# Editing a nanobody against an actinomycete condensation domain-containing protein

The nanobody covered a surface where an exposed strand of the target, a condensation domain-containing protein from Actinomycetes, ran beside a largely hydrophobic helix face. All structures and binding outcomes described here came from computed models rather than measurements.

Target: MTVQVRAGLGEGRLVTAVESVLCRHPELRGDAARCFHRVEVGDPVAATPARLAEAGDRLESEEGLLQAVWLDAGPERSGRLLLVLHEQAGVSWQTLLPELVSGWTSSA

Starting binder: QVQLQESGGGLVQAGGSLRLSCTTSGFISSDSLLSWFRQAPGEEREFVGAILGGGIVIDYADSVKGRFTISRDNAKNTFYLQMNSLKTEDTAVYYCAADEDLVLGFREPDSYKYWGQGTQVTVSS

Modelled complex:
Amino acid sequence: MTVQVRAGLGEGRLVTAVESVLCRHPELRGDAARCFHRVEVGDPVAATPARLAEAGDRLESEEGLLQAVWLDAGPERSGRLLLVLHEQAGVSWQTLLPELVSGWTSSA
Amino acid sequence: QVQLQESGGGLVQAGGSLRLSCTTSGFISSDSLLSWFRQAPGEEREFVGAILGGGIVIDYADSVKGRFTISRDNAKNTFYLQMNSLKTEDTAVYYCAADEDLVLGFREPDSYKYWGQGTQVTVSS
Repeated sequence: MTVQVRAGLGEGRLVTAVESVLCRHPELRGDAARCFHRVEVGDPVAATPARLAEAGDRLESEEGLLQAVWLDAGPERSGRLLLVLHEQAGVSWQTLLPELVSGWTSSA
Repeated sequence: QVQLQESGGGLVQAGGSLRLSCTTSGFISSDSLLSWFRQAPGEEREFVGAILGGGIVIDYADSVKGRFTISRDNAKNTFYLQMNSLKTEDTAVYYCAADEDLVLGFREPDSYKYWGQGTQVTVSS
């Protein structure tokens, strides 16, 4: 799943939202340090296929069942958040996505 | 390009129910962002709630939680706003809006590329 990230949102909010979801869902067996990755890119669309593949590889080689990759296009451009959930996670995007999004927007 | 058309607006007594429809045409995917906004006279457009094209409800405004429900019927290219326990302060023009992807600013009208023309909802006491 991909989500557009407006310019200026900031890494702190993204990390906090991921931490909150991992805390609420211990079955995901991860922490933000292993689950959340920032990648500086010139073109988030062009970078998406390679970074999805890397996230998929981490899901298969590590214990965590969620990967969040922020493709950071700088402070003045929109980026992308790539969200990859292991097929055996036991939770669905119907449960997780509203919780992630609530964490990102609740302070507004 | 996406085109949106609202329908189902009208006059209803406080405590009543009303169901709005938004018919979509053009390309809508399971990842598309679909939302309802409303605007009372002299006020800015206010977020009501959002759903993805695949049927995942994203959020509701606090003022409507528990009373309003958004749903999607992919077979009919339509999404709905079911409004229950209506109050006079729900009186507004209701707009549907869309974008190609979920945006982490979906509560802001400026995040949306496509808009319907609006349907009037009037709640009388």

Numbering is sequential along each chain, without an antibody scheme, and residues belong to the binder unless marked as the target's. At the start, L102 and L104 of CDR3 formed backbone hydrogen bonds with target Q4 on the strand, while I56 and I58 of CDR2 lay against the helix. Each trial edited the best design so far, called the parent.

1. L102V and L104H replaced both strand-pairing leucines, which together touched target V3, L9, L97 and W104. This form was predicted to grip the target far less tightly, and the parent was kept. No reliable pose emerged, but shortening one side chain and making the other polar plausibly weakened hydrophobic packing.

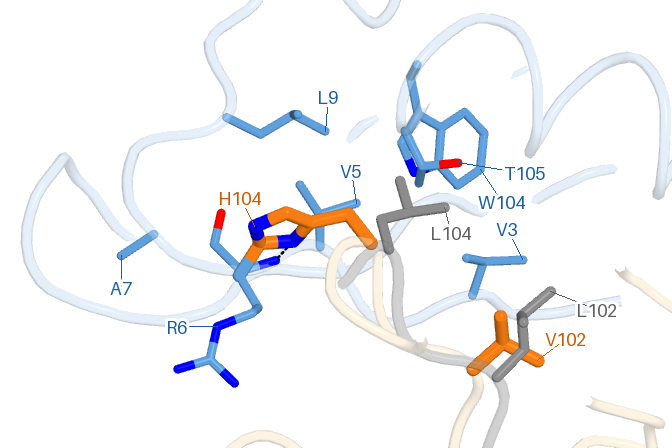
L102V and L104H near target V3, L9 and W104, with old side chains gray, new ones orange and target residues blue. Here and below, any dashes link polar atoms that lie close in one sampled model; a bond that most other predictions lack is treated as absent in the text.

2. D59W and D99T changed two aspartates, the first without a lasting contact and the second grazing target Q4. Predicted affinity diminished, and the parent stayed. The complex could not be modelled with confidence, and the sparse original contacts did not explain the loss.

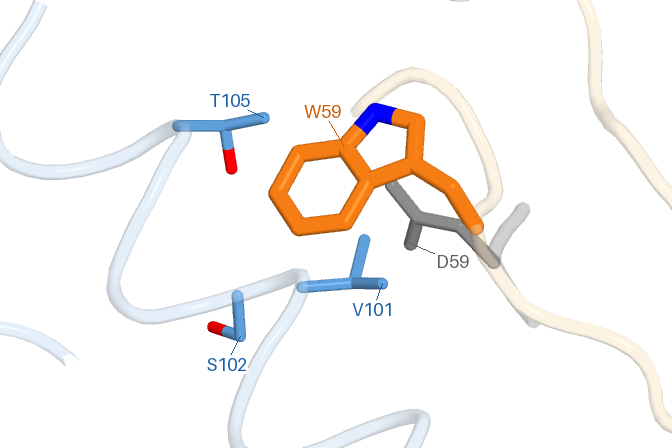
D59W near target V101, S102 and T105.

3. D101E lengthened an acid with no settled partner, and G105D added a side chain where glycine had brushed target R6. With these edits, affinity was expected to increase, and both were carried forward. E101 lay against target Q4 and formed a salt bridge with target R80, while D105 formed another with target R6, which lost its hydrogen bond to S111. Charge pairing probably drove the gain, although neither edit was tested alone.

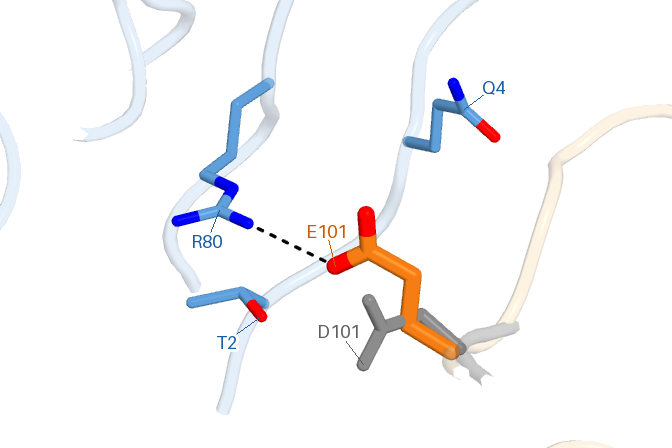
D101E near target T2, Q4 and R80.

4. D99E altered a residue with no regular contact, and L102F enlarged the leucine on target V3 and L97. This form was predicted to grip about as tightly, so the parent remained. E99 stayed unengaged, while F102 kept the leucine's contacts and reached target V101. The site appeared to tolerate a larger hydrophobic group.

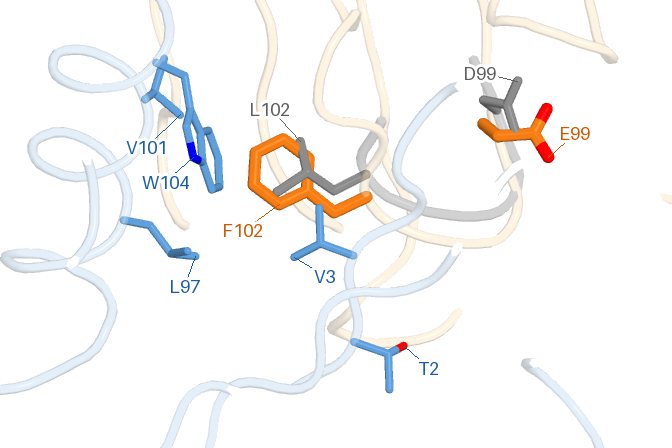
L102F and D99E near target V3, L97 and V101.

5. S30D, at a CDR1 position with no stable contact, accompanied L102F, again replacing the leucine on target V3 and L97. Computed affinity was roughly retained, and neither edit was adopted. D30 found no partner, and F102 touched target V3 and V101 with its backbone bond intact, again suggesting room for a ring.

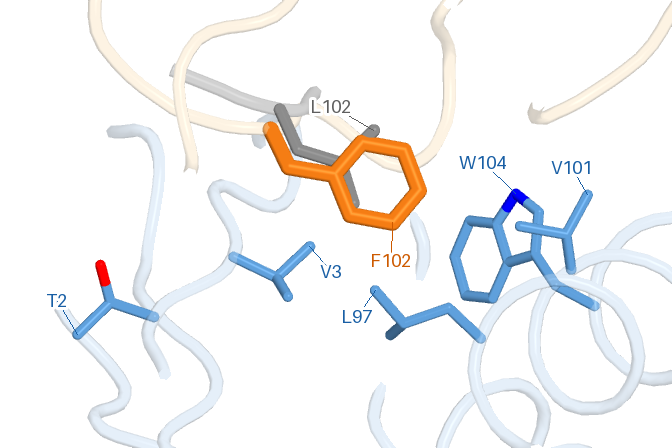
L102F near target V3, L97 and W104.

6. G55F and V57I enlarged a glycine without a consistent partner and a valine that skimmed target P98. With this pair, affinity was expected to decrease, and the parent stood. F55 only grazed target Q94, and I57 still skimmed target P98. The bulk bought little packing, and losing glycine may have strained CDR2.

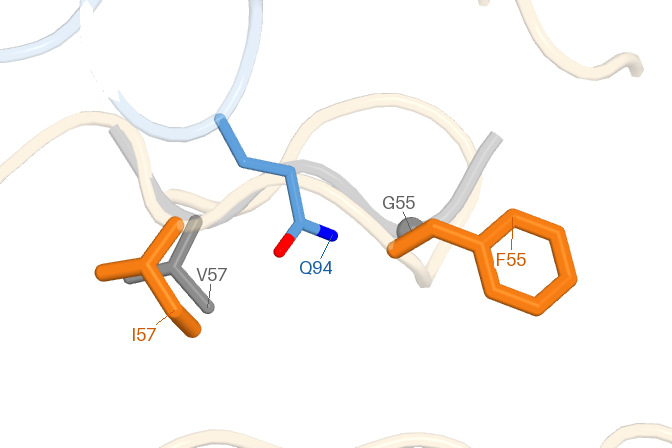
V57I and G55F near target Q94.

7. I58F replaced the isoleucine on target L97 and V101, and L102H the leucine on target V3 and L97. This form was predicted to hold far less tightly and was dropped. It had no dependable pose. Since phenylalanine had been tolerated at 102, histidine's polarity or crowding at 58 seemed likelier causes than ring size at 102.

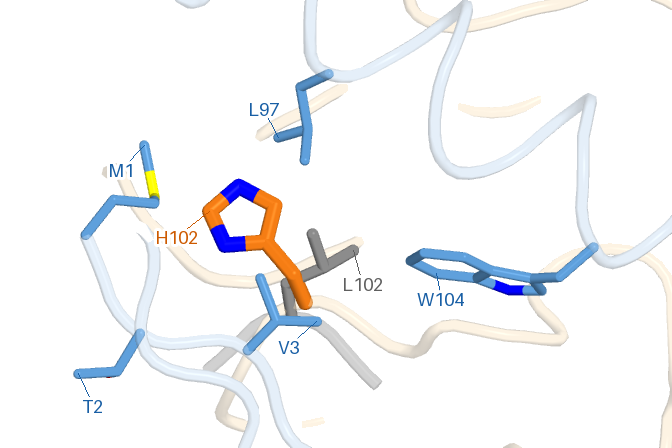
L102H near target M1, V3 and L97.

8. L104I altered the leucine against target L9, L14 and W104, and D105Y replaced the aspartate paired with target R6. Modelled affinity diminished, leaving the parent in place. I104 kept its backbone bond but exchanged target L14 for target V3 and V5, while Y105 rested on target R6 and L9. Although E108 now paired with target R6, this apparently did not offset the lost bridge or altered packing.

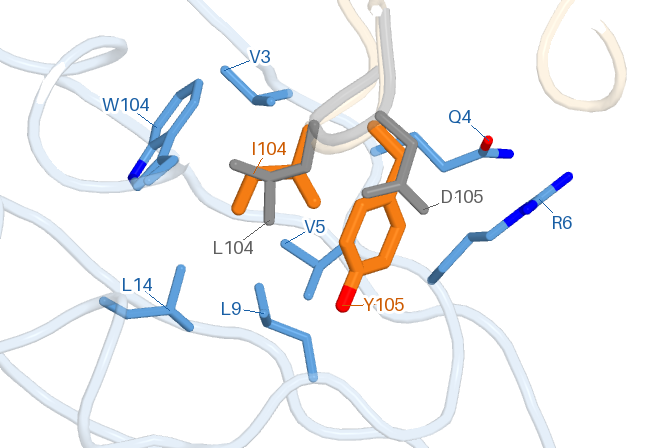
L104I and D105Y near target V5, R6, L9 and W104.

9. V103P changed the valine against target Q4, and D105G removed the side chain bridging to target R6. With these edits, affinity was expected to fall sharply, and both were discarded. No trustworthy pose was obtained. Glycine could not form the salt bridge, and proline may have distorted the strand-pairing backbone.

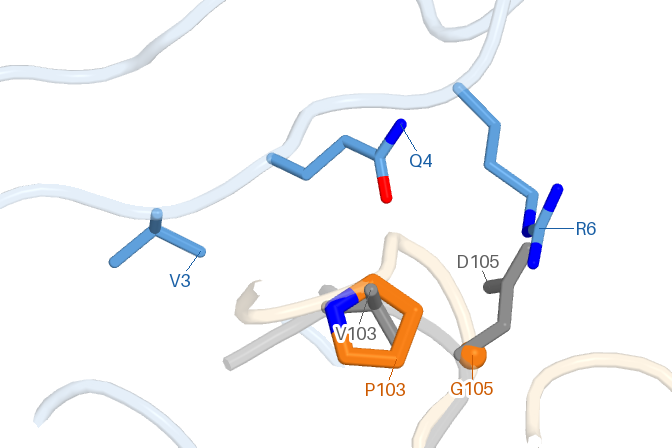
V103P and D105G, laid onto the parent's pose, near target V3, Q4 and R6.

10. D105Y replaced the acidic partner of target R6, and F106W enlarged the ring on target V101. This form was predicted to grip far more weakly, and the parent was kept. Its placement was uncertain, but the missing charge, the added bulk or both could have been responsible.

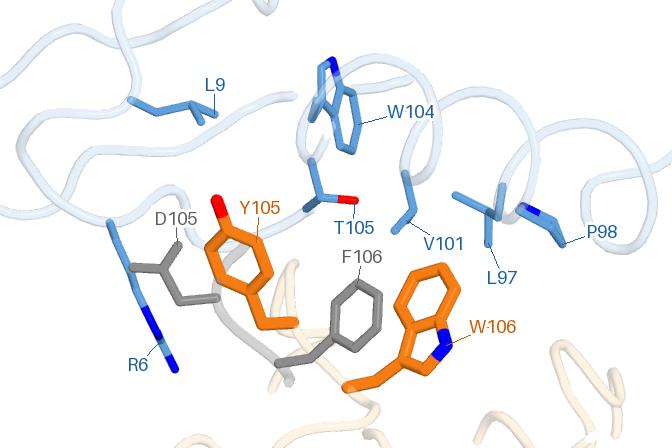
D105Y and F106W near target R6, V101 and W104.

11. I56Y changed the isoleucine on target W93, Q94 and L97, and R107Q an arginine lightly touching target T105. Predicted affinity diminished, and neither edit was kept. Y56 held only target W93 and Q94, Q107 remained marginal, and I58 lost target V101 as D59 gained it. CDR2 may have sat less snugly on the helix.

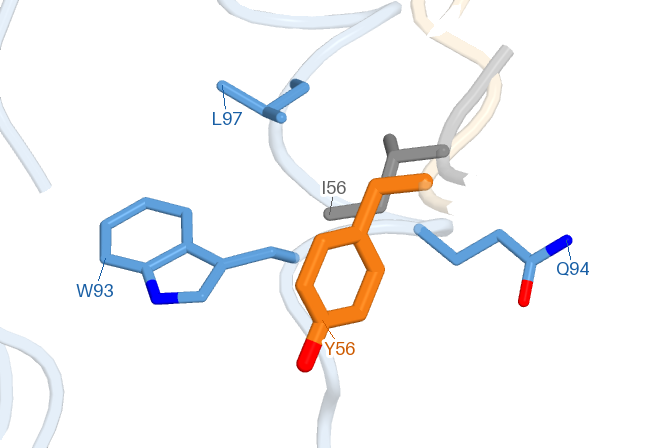
I56Y near target W93, Q94 and L97.

12. L52H altered a leucine that brushed target M1 and L97, and E101H the glutamate engaging target Q4 and R80. With both histidines, affinity was expected to decrease, so the parent stayed. H52 settled against target L97, but H101 only grazed target T2, Q4 and R80. The lost salt bridge was a likely cost.

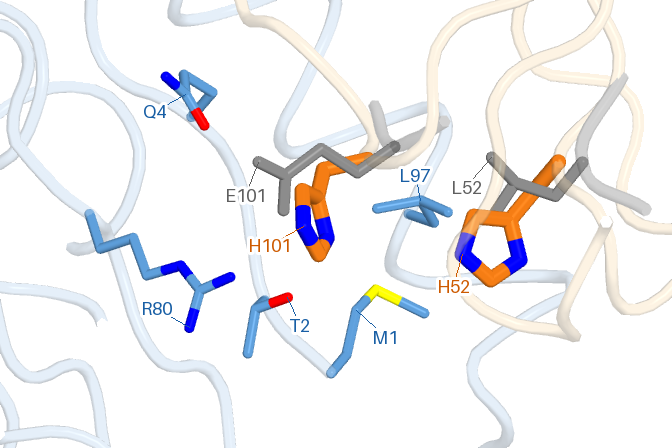
E101H and L52H near target Q4, R80 and L97.

13. I58L reshaped the side chain on target L97 and V101, and F106L replaced the ring on target V101. This form was predicted to grip far more tightly and became the parent. L58 kept target L97 and L106 kept target V101, while I56, D59 and L102 gained target P98, V101 and M1, respectively. Some contacts were lost, including that of L104 with target L9. The leucines may have let both loops seat better, though their separate contributions were unknown.

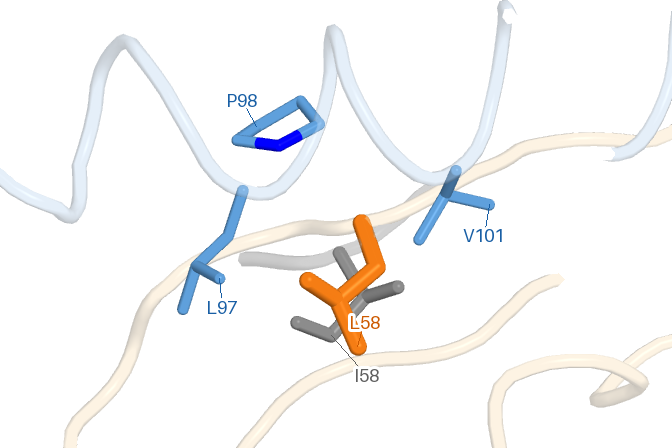
I58L near target L97, P98 and V101.

14. D99T and E101N neutralized two acids, one skimming target Q4 and the other lying against it while bridging to target R80. Computed affinity diminished, and the parent remained. T99 had no lasting contact, and N101 merely brushed target T2, again suggesting that the salt bridge mattered.

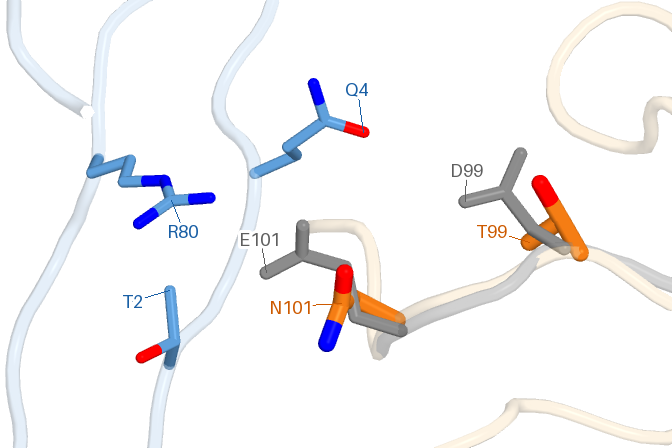
E101N and D99T near target T2, Q4 and R80.

15. L58I and L106Y replaced the leucines on target L97 and V101, respectively. With these edits, affinity was expected to drop steeply, and neither was adopted. Y106 still touched target V101, but I58 made a backbone hydrogen bond to target Q94, and V57 gained helix contacts as I56 lost some. A bulky ring at 106 may have displaced CDR2, although the edit at 58 could also have contributed.

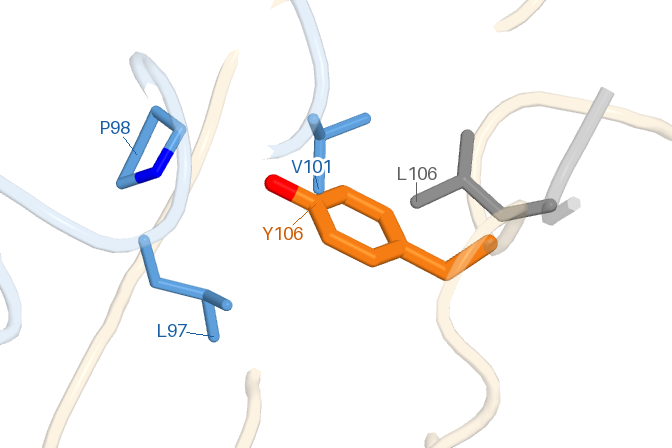
L106Y near target L97, P98 and V101.

16. L104Q changed the leucine among target V3, L100, V101 and W104, and D105F the aspartate contacting target R6, L9 and W104. This form was predicted to hold far less tightly and was set aside. Q104 touched only target L9 and lost its backbone bond, while F105 grazed target R13 and T105. Removing both a hydrophobic anchor and a salt bridge probably loosened CDR3 from the strand.

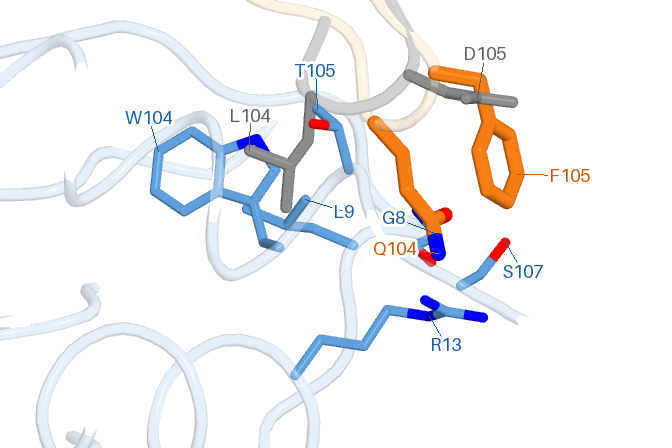
L104Q and D105F near target L9, R13 and T105, with the parent laid onto the new pose.

17. L104Y enlarged the leucine between target V3 and the helix, and S111W a serine that just reached target R6. Modelled affinity diminished, and the parent stood. Y104 kept its backbone bond but lay among target V5, L9, R13, L14 and W104, while W111 rested on target R6. The tyrosine may have been too large for the leucine's niche.

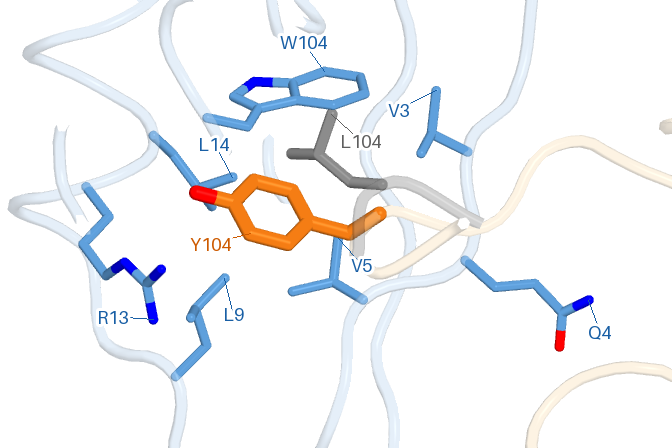
L104Y near target L9, R13, L14 and W104.

18. E101L and D105V replaced the acids paired with target R80 and R6. With this pair, affinity was expected to decrease, and the parent was retained. L101 touched target T2 and Q4, and V105 touched target R6, but nonpolar contact appeared to be a poor substitute for the salt bridges.

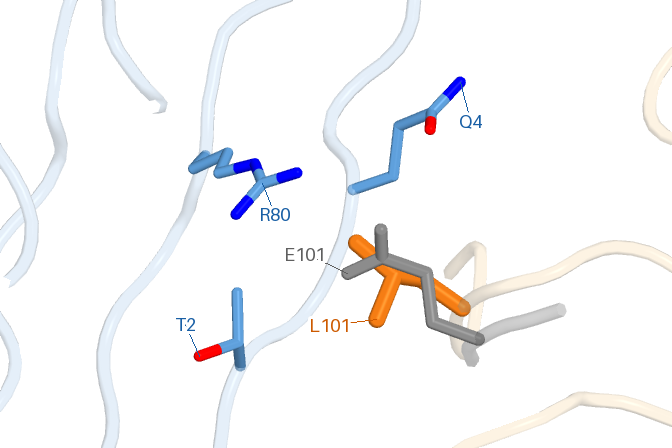
E101L near target T2, Q4 and R80.

19. L58Y changed the leucine on target L97, and L104I the one among target V3, L100, V101 and W104. This form was predicted to grip far less tightly and was not kept. Y58 made no stable contact, and I104 kept its backbone bond but traded target L100 and V101 for target V5 and L9. Either edit may have spoiled the fit against the helix.

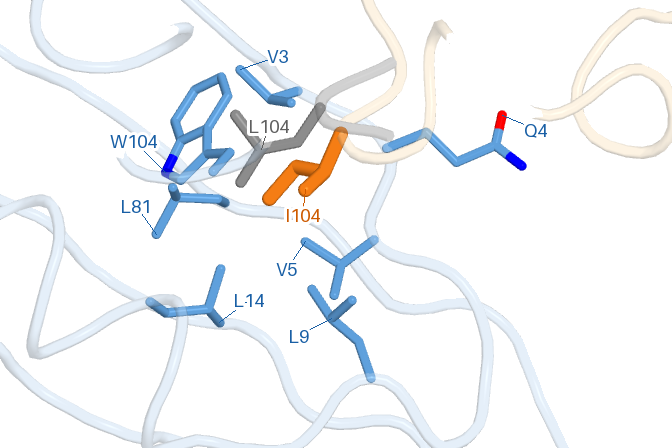
L104I near target V3, V5, L9 and W104.

The best design was that of trial 13, carrying I58L, D101E, G105D and F106L. It was predicted to bind far more strongly than the starting nanobody, with moderate confidence in the modelled interface.

Final binder: QVQLQESGGGLVQAGGSLRLSCTTSGFISSDSLLSWFRQAPGEEREFVGAILGGGIVLDYADSVKGRFTISRDNAKNTFYLQMNSLKTEDTAVYYCAADEELVLDLREPDSYKYWGQGTQVTVSS

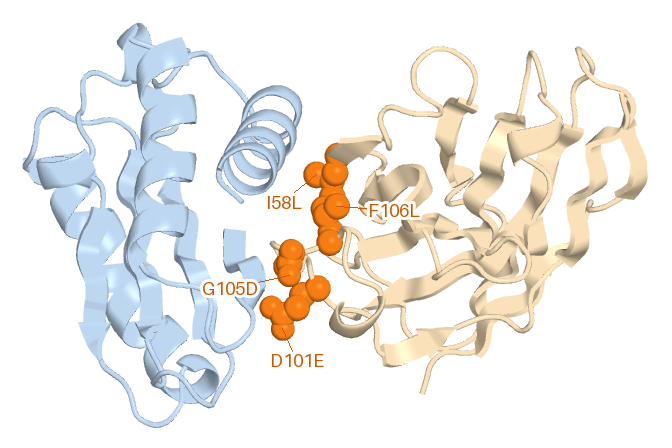
The final complex, with the target pale blue, the binder pale orange and side chains that differ from the start as orange spheres.

Overall, the predictions favored a CDR3 that paired with the backbone of target Q4 through positions 102 and 104 and carried hydrophobic side chains at both. Position 102 accepted leucine or phenylalanine, whereas every variant that replaced L104 fared worse. On either side, the favored design had glutamate at 101 for target R80 and aspartate at 105 for target R6. Along the target helix, the models preferred medium-sized aliphatic residues: isoleucine at 56 and leucine at 58 and 106.

The predictions disfavored variants with polar residues at 102 or 104, proline at 103, uncharged replacements for either acid, or aromatic rings at 56, 58, 104 or 106. Because edits always came in pairs, these preferences remained inferences, best supported where different substitutions at one position pointed the same way.